User: The target is the molybdopterin synthase sulfur carrier subunit from Bacteroidota: MEKTHVKIKFPNQFGQYISYIDNLEFEGTKIDDFINTLDGIYGDIKERIFESDGRVRPYINLFLGSKNIESLEGIHTKINNGDTIALLLSRAGG

The starting design is a 79-residue minibinder: PLDLDENMTIDEIADALEEAFEGGKRPPLSKPGELFLMILAADEAEKAGVDPEDEEKFEEIAMKVAEELVRRARERRRQ

The predicted pose of the binder on its target:
């Protein structure tokens, strides 16, 4: 069973500062596996980030390093140990 | 598995917020708890058509989400 460690950066819940998780471990190697781990902790996380068809919801942007995962393989994008996942918020263009 | 000292359940998040609302200083939420609330606030902002870059309006949304979590936790404890 494969385990991956990542760093997370994200605005806090009020948008006042950037928060960091230095080491989050999950089972698997892909964005989907990372999100499933979060969903296992809090429930209903996956549905709040992804549409039912697998696209990322409009107000949330997931970056792996400097690239938006939608420019890569989306939810199937592979994560390497030590990578940074950034969650960013932006207004929807449509 | 995640480090349990850094994780908070939904009920623990609600408890921490309730104590902050009721008057005493409390430790901040764990970082995973902050992430969870940020995701909830983003979801609510989308439903309300609020631009998350509008810091004042987004903060109001996030506060509403936090209050709803506390309200639900209070209802669960009363039953």
């Amino acid at each position: 069973m494969e385990k991956t460690h990542v760093k997370i950066k994200f605005p806090n819940q009020f948008g006042q500062y950037i928060s960091y998780i230095d080491n989050l471990e999950f089972e698997g190697t892909k964005i989907d596996d990372f999100i499933n781990t979060l969903d296992g902790i809090y429930g209903d996380i996956k549905e709040r980030i992804f549409e039912s068809d697998g696209r990322v919801r409009p107000y949330i942007n997931l970056f792996l390093g400097s690239k938006n995962i939608e420019s890569l393989e989306g939810i199937h994008t592979k994560i390497n140990n030590g990578d940074t996942i950034a969650l960013l918020l932006s207004r929807a263009g449509g | 598995p995640l480090d349990l000292d850094e994780n908070m359940t939904i009920d623990e998040i609600a408890d921490a917020l309730e104590e902050a609302f009721e008057g005493g200083k409390r430790p901040p939420l764990s970082k995973p708890g902050e992430l969870f609330l940020m995701i909830l606030a983003a979801d609510e902002a989308e439903k309300a058509g609020v631009d998350p870059e509008d810091e004042e309006k987004f903060e109001e949304i996030a506060m509403k989400v936090a209050e709803e979590l506390v309200r639900r936790a209070r209802e669960r404890r009363r039953q």

Where does it sit?

Advisor: The binder's second helix lies across a hydrophobic surface that includes target F10, L38, Y42, I45, L87 and L89. Target Q13, F14 and S19 line one edge, and R48, R57 and Y59 meet the helix's far end. All structures and binding changes here are computer predictions, with nothing measured in the lab. Each variant is compared with the reference, the best design so far.

User: What does E34F do? Binder E34, in the second helix, touches target F10 and hydrogen-bonds to Y17 and S19.

Advisor: It is predicted to weaken binding, and the binder cannot be placed reliably. Phenylalanine probably suffers from being unable to make those hydrogen bonds.

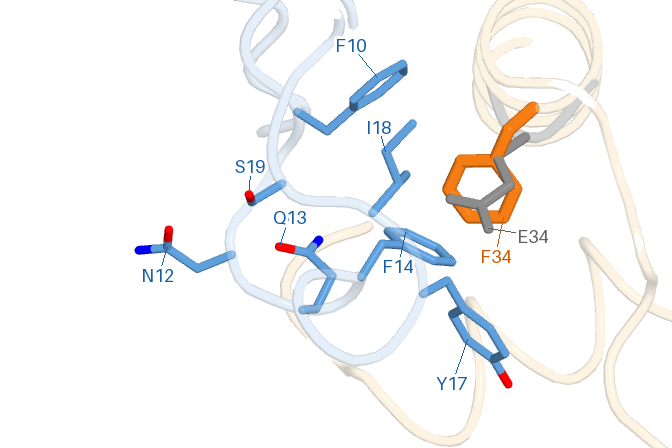
E34F beside target F10, Y17 and S19, with the old side chain gray, the new one orange and target residues blue. Dashes in these pictures mark polar contacts in a single prediction; the text goes by what most predictions agree on, which may be fewer bonds.

User: And E59Y? Binder E59, in the third helix, only grazes target F14 and Q16.

Advisor: Predicted binding weakens, with no dependable placement. Such light original contacts do not explain the loss.

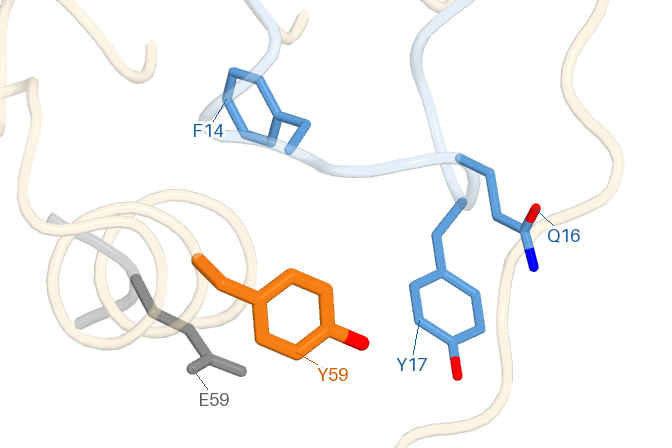
E59Y near target F14, Q16 and Y17.

User: What about P1M with E46K? Binder P1 brushes target K3 and E25. Binder E46, in the second helix, forms a salt bridge with target R57, rests on P58 and Y59, and lies near E51.

Advisor: Together they are predicted to weaken binding greatly. The complex is left uncertain, and this pair alone cannot show which edit is responsible.

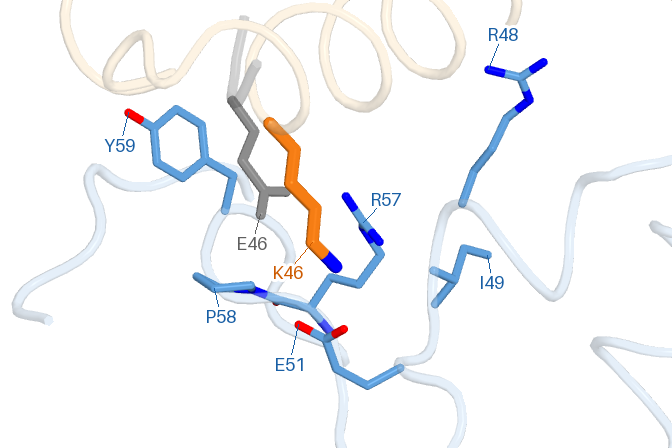
E46K overlaid on the earlier pose, near target E51, R57, P58 and Y59.

User: How do G33V and E34Q fare together? Binder G33's backbone hydrogen-bonds to target Y42, and binder E34 bonds to target Y17 and S19.

Advisor: The prediction is much weaker binding, without a trustworthy arrangement. Valine may crowd target Y42, or the glutamate's charge may matter, but the effects cannot be separated.

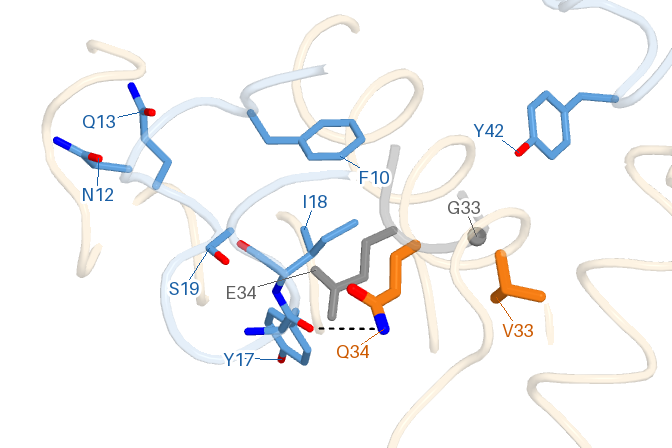
G33V and E34Q with target F10, Y17, S19 and Y42.

User: What happens with L35I? Binder L35, in the second helix, sits against target F10, L38 and L87.

Advisor: This is predicted to weaken binding sharply, leaving the binder's position unresolved. Isoleucine is similarly hydrophobic but branches closer to the backbone, so this patch probably selects for shape.

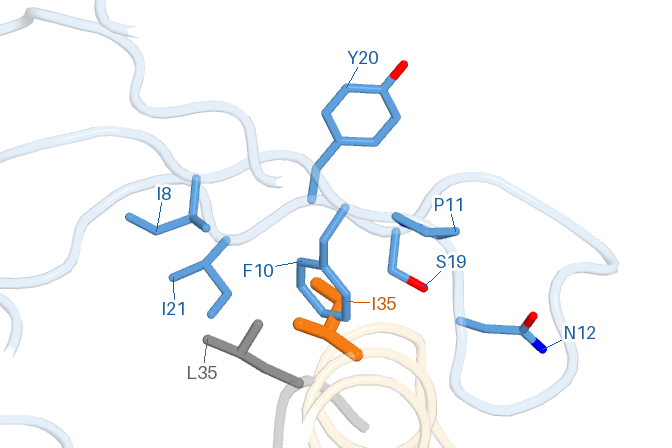
L35I overlaid on the earlier pose, near target I8, F10 and I21.

User: And A42F? Binder A42, further along that helix, touches target I60 and L89.

Advisor: Binding is predicted to weaken greatly, and no reliable complex emerges. A ring probably cannot fit where a methyl group lets the helix lie close.

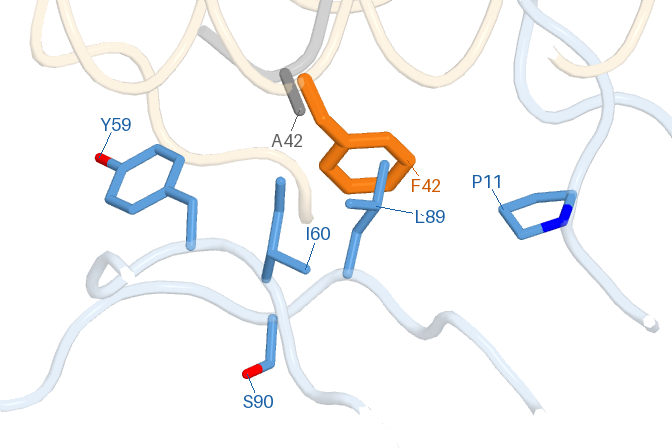
A42F overlaid on the earlier pose, near target Y59, I60 and L89.

User: What about P32L? Binder P32, near the start of the second helix, rests on target Y42.

Advisor: It is predicted to strengthen binding, and this variant becomes the reference. Binder L32 reaches target I21 as well as Y42, while binder A62 gains contact with target Q13. The longer side chain likely covers more hydrophobic surface.

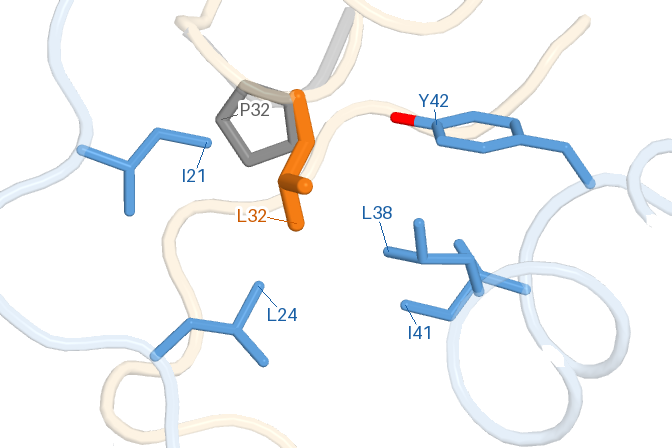
P32L among target I21, L24, L38, I41 and Y42.

User: What does E46K do alone? Binder E46 still pairs with target R57 and touches P58 and Y59.

Advisor: Predicted binding is about unchanged, so the reference stays. Binder K46 keeps the contacts with target P58 and Y59 but faces R57's like charge, and binder R26 gains a hydrogen bond to target Y17. The salt bridge seems dispensable here, perhaps offset by relieved repulsion from target E51. The earlier paired loss may reflect P1M or the different background.

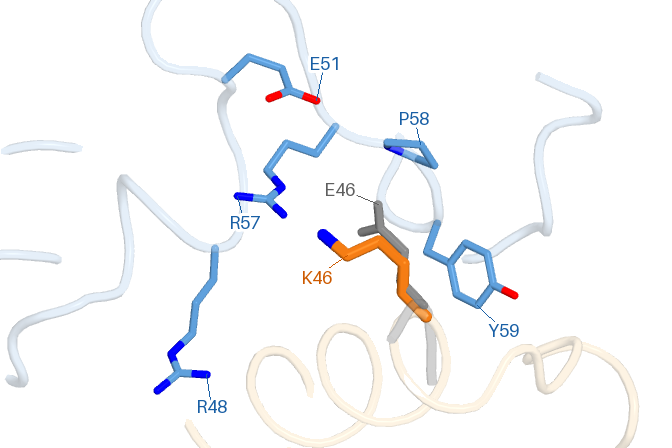
E46K beside target E51, R57, P58 and Y59.

User: And M63R? Binder M63, in the third helix, leans on target F14.

Advisor: Binding is predicted to hold steady, and the edit is not kept. Arginine only skims target F14, suggesting that this contact contributes little.

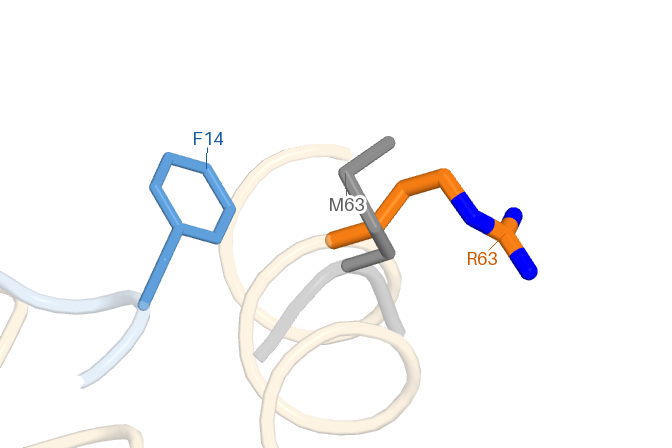
M63R beside target F14.

User: What about D5P? Binder D5, in the opening loop, has no consistent target contact.

Advisor: The edit is predicted to strengthen binding and joins the reference. Binder P5 settles against target I21 and L24, and binder L2 gains target K3, E25 and F26, although binder E34 loses its bond to target Y17. Proline may both stiffen the loop and offer a suitably nonpolar surface.

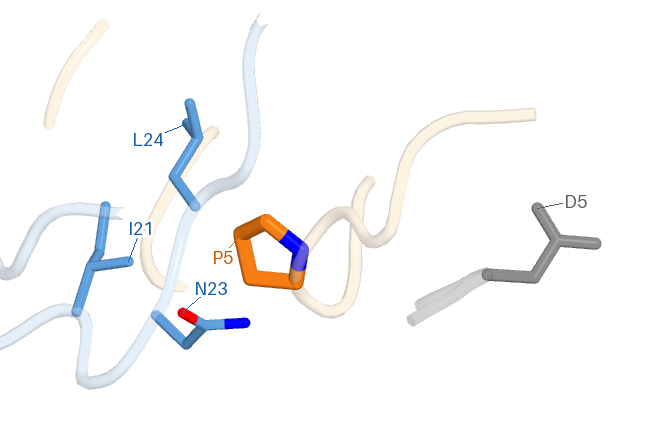
D5P near target I21, N23 and L24, with the old binder overlaid on the new pose.

User: How about A41I with A62Q? Binder A41, in the second helix, grazes target Q13, while binder A62, in the third, touches target Q13 and F14.

Advisor: Predicted binding strengthens, and both edits are carried forward. Binder I41 presses against target Q13, and binder Q62 hydrogen-bonds to that residue's backbone and side chain. Binder P27 and L35 gain contacts with target F14 and L87 respectively, while binder A42 loses target L89. The longer side chains plausibly fill space around target Q13, but neither can take the credit alone.

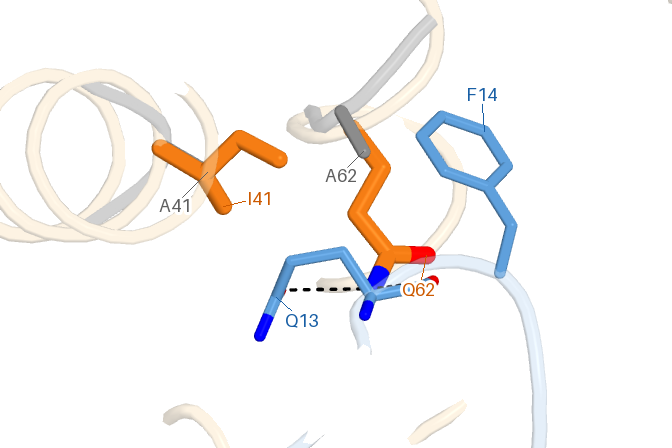
A41I and A62Q beside target Q13 and F14.

User: What does M38F do? Binder M38, midway along the second helix, contacts target F10, P11, Q13, L87 and L89.

Advisor: It makes little predicted difference to binding, so methionine stays. The ring keeps those partners and adds target L88. Binder E53 gains target R91, while binder R26 loses its bond to target Y17. Either hydrophobic side chain seems to fill this space adequately.

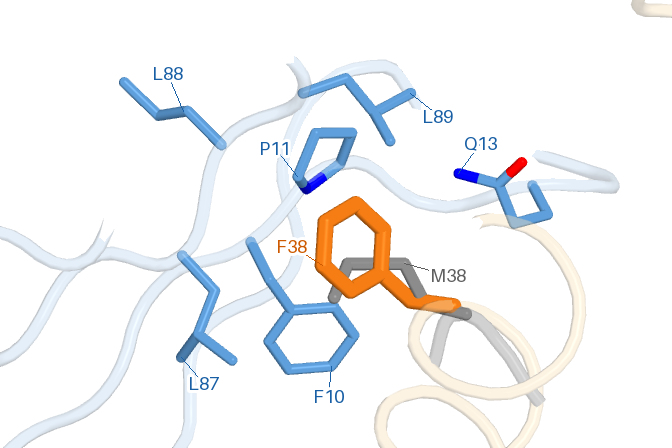
M38F among target F10, P11, Q13, L87, L88 and L89.

User: And E46D? Binder E46 has its salt bridge to target R57 and lies against P58 and Y59.

Advisor: This is predicted to weaken binding. Aspartate retains the bridge and target Y59 but loses P58. Binder D43 gains a bridge to target R57, while binder P52 loses target S90 and binder Q62 loses a bond to target Q13. Since lysine is tolerated at binder position 46, reach probably matters more than charge.

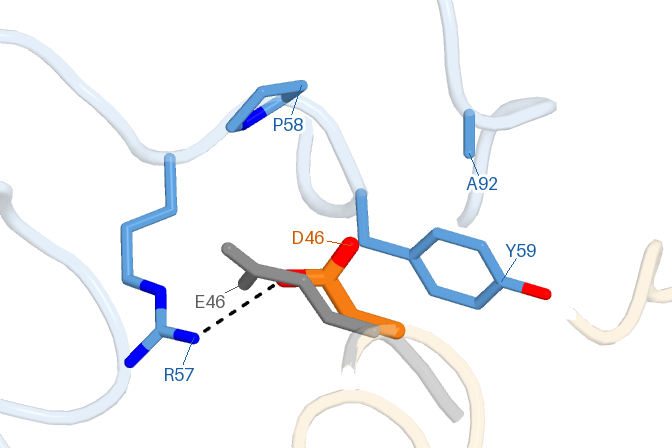
E46D beside target R57, P58 and Y59.

User: What about P5D with E34V? Binder P5 touches target I21 and L24. Binder E34 touches target F10 and now hydrogen-bonds to N12 and S19.

Advisor: The pair is predicted to weaken binding severely. Binder D5 finds no lasting partner, and binder L2 loses target K3, E25 and F26. Binder V34 touches target F10 and I18 without the hydrogen bonds, and a few new contacts elsewhere do not compensate. Undoing the favorable proline probably contributes, leaving valine's share unclear.

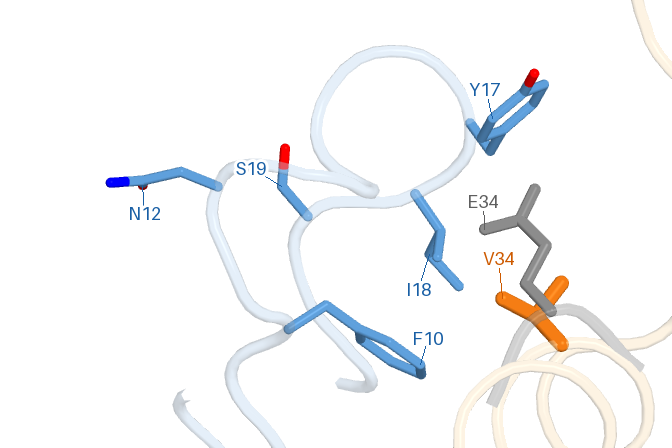
E34V near target F10, N12, I18 and S19.

User: How does M8W fare? Binder M8, in the opening loop, hydrogen-bonds through its backbone to target Y42.

Advisor: Modelled binding weakens greatly. Tryptophan makes no stable contact, and binder L2 loses target K3, E25 and F26. Binder N7 and T9 make new contacts with target Y42, and binder D3 with target R48, suggesting that the bulky ring rearranges the loop.

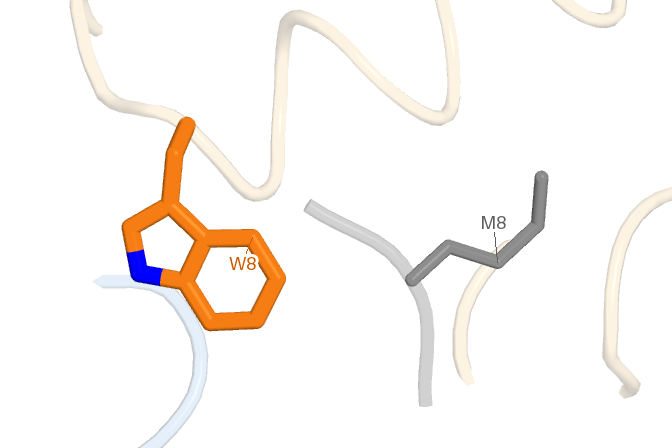
M8W with the old binder overlaid on the new pose and no target residue near enough to draw.

User: And L32Y? In the current reference, binder L32 lightly touches target I21, L24, L38, I41 and Y42.

Advisor: It is predicted to weaken binding by a wide margin. Tyrosine contacts target L24, T37, L38 and I41 and hydrogen-bonds to the backbone of E25. However, the binder shifts, gaining some contacts while its L2 loses target K3, E25 and F26. The ring probably fits only by displacing the binder.

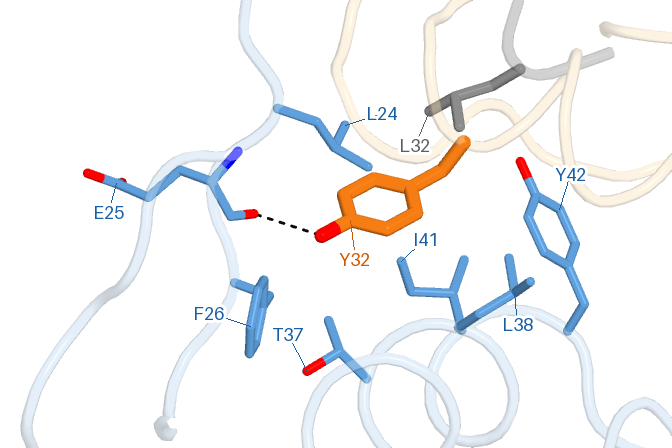
L32Y among target L24, E25, T37, L38 and I41.

User: What about N7I? Binder N7, in the opening loop, hydrogen-bonds to target Y42.

Advisor: Binding is predicted to strengthen, making this variant the reference. Binder I7 lies against target I41, although binder P52 and F58 lose target S90 and L89 respectively. Covering a hydrophobic side chain may be worth more here than a hydrogen bond that competes with water.

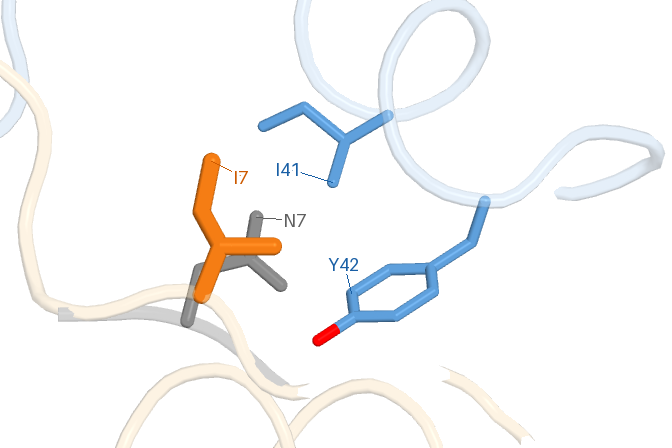
N7I beside target I41 and Y42.

User: What does M38F do in this reference? Binder M38 still contacts target F10, P11, Q13, L87 and L89.

Advisor: Predicted binding stays about level, and methionine is retained. The ring again adds target L88, while binder L35 gains target I21, and binder P52 and F58 gain target L89. Extra contacts evidently need not improve a design.

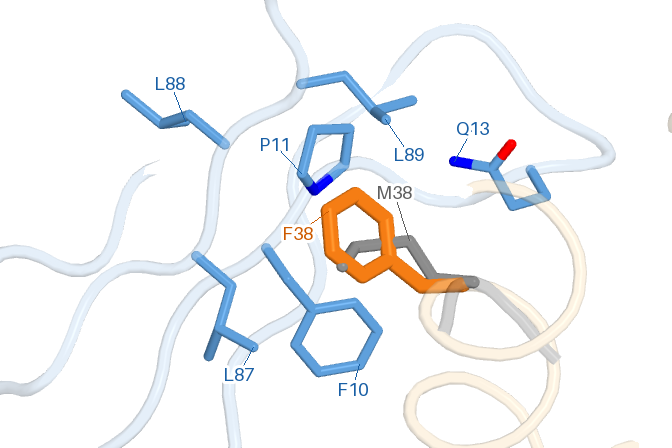
M38F with target F10, P11, Q13, L87, L88 and L89.

User: Which design comes out best overall?

Advisor: The one carrying D5P, N7I, P32L, A41I and A62Q has a confidently modelled interface and is predicted to bind far more strongly than the start: PLDLPEIMTIDEIADALEEAFEGGKRPPLSKLGELFLMILIADEAEKAGVDPEDEEKFEEIQMKVAEELVRRARERRRQ

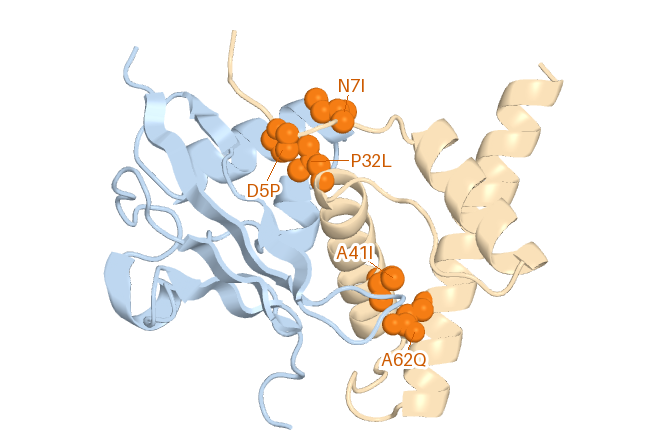
The final complex, with the target pale blue, the binder pale orange and side chains that differ from the start as orange spheres.

User: What does this target want from a binder?

Advisor: The predictions favor a closely fitted hydrophobic helix. On the binder, that means leucine at 35 against target F10, L38 and L87, leucine at 32 near target I21, methionine or phenylalanine at 38, and a small residue at 42 against target I60. Binder F36, I39 and D43 also sit in the interface, though no variant tests them.

At the edges, they favor binder E34 for hydrogen bonds near target S19, binder I41 and Q62 together around target Q13, and a side chain at 46 long enough to reach target P58 and Y59. In the binder's opening loop, they favor proline at 5 against target I21 and L24, and isoleucine at 7 against target I41.

The predictions argue against the aromatic replacements at binder positions 8, 32, 34, 42 and 59, branching near the backbone at 35, and shortening at 46. Added hydrophobic surface appears most useful where it fits without displacing the helix or the opening loop.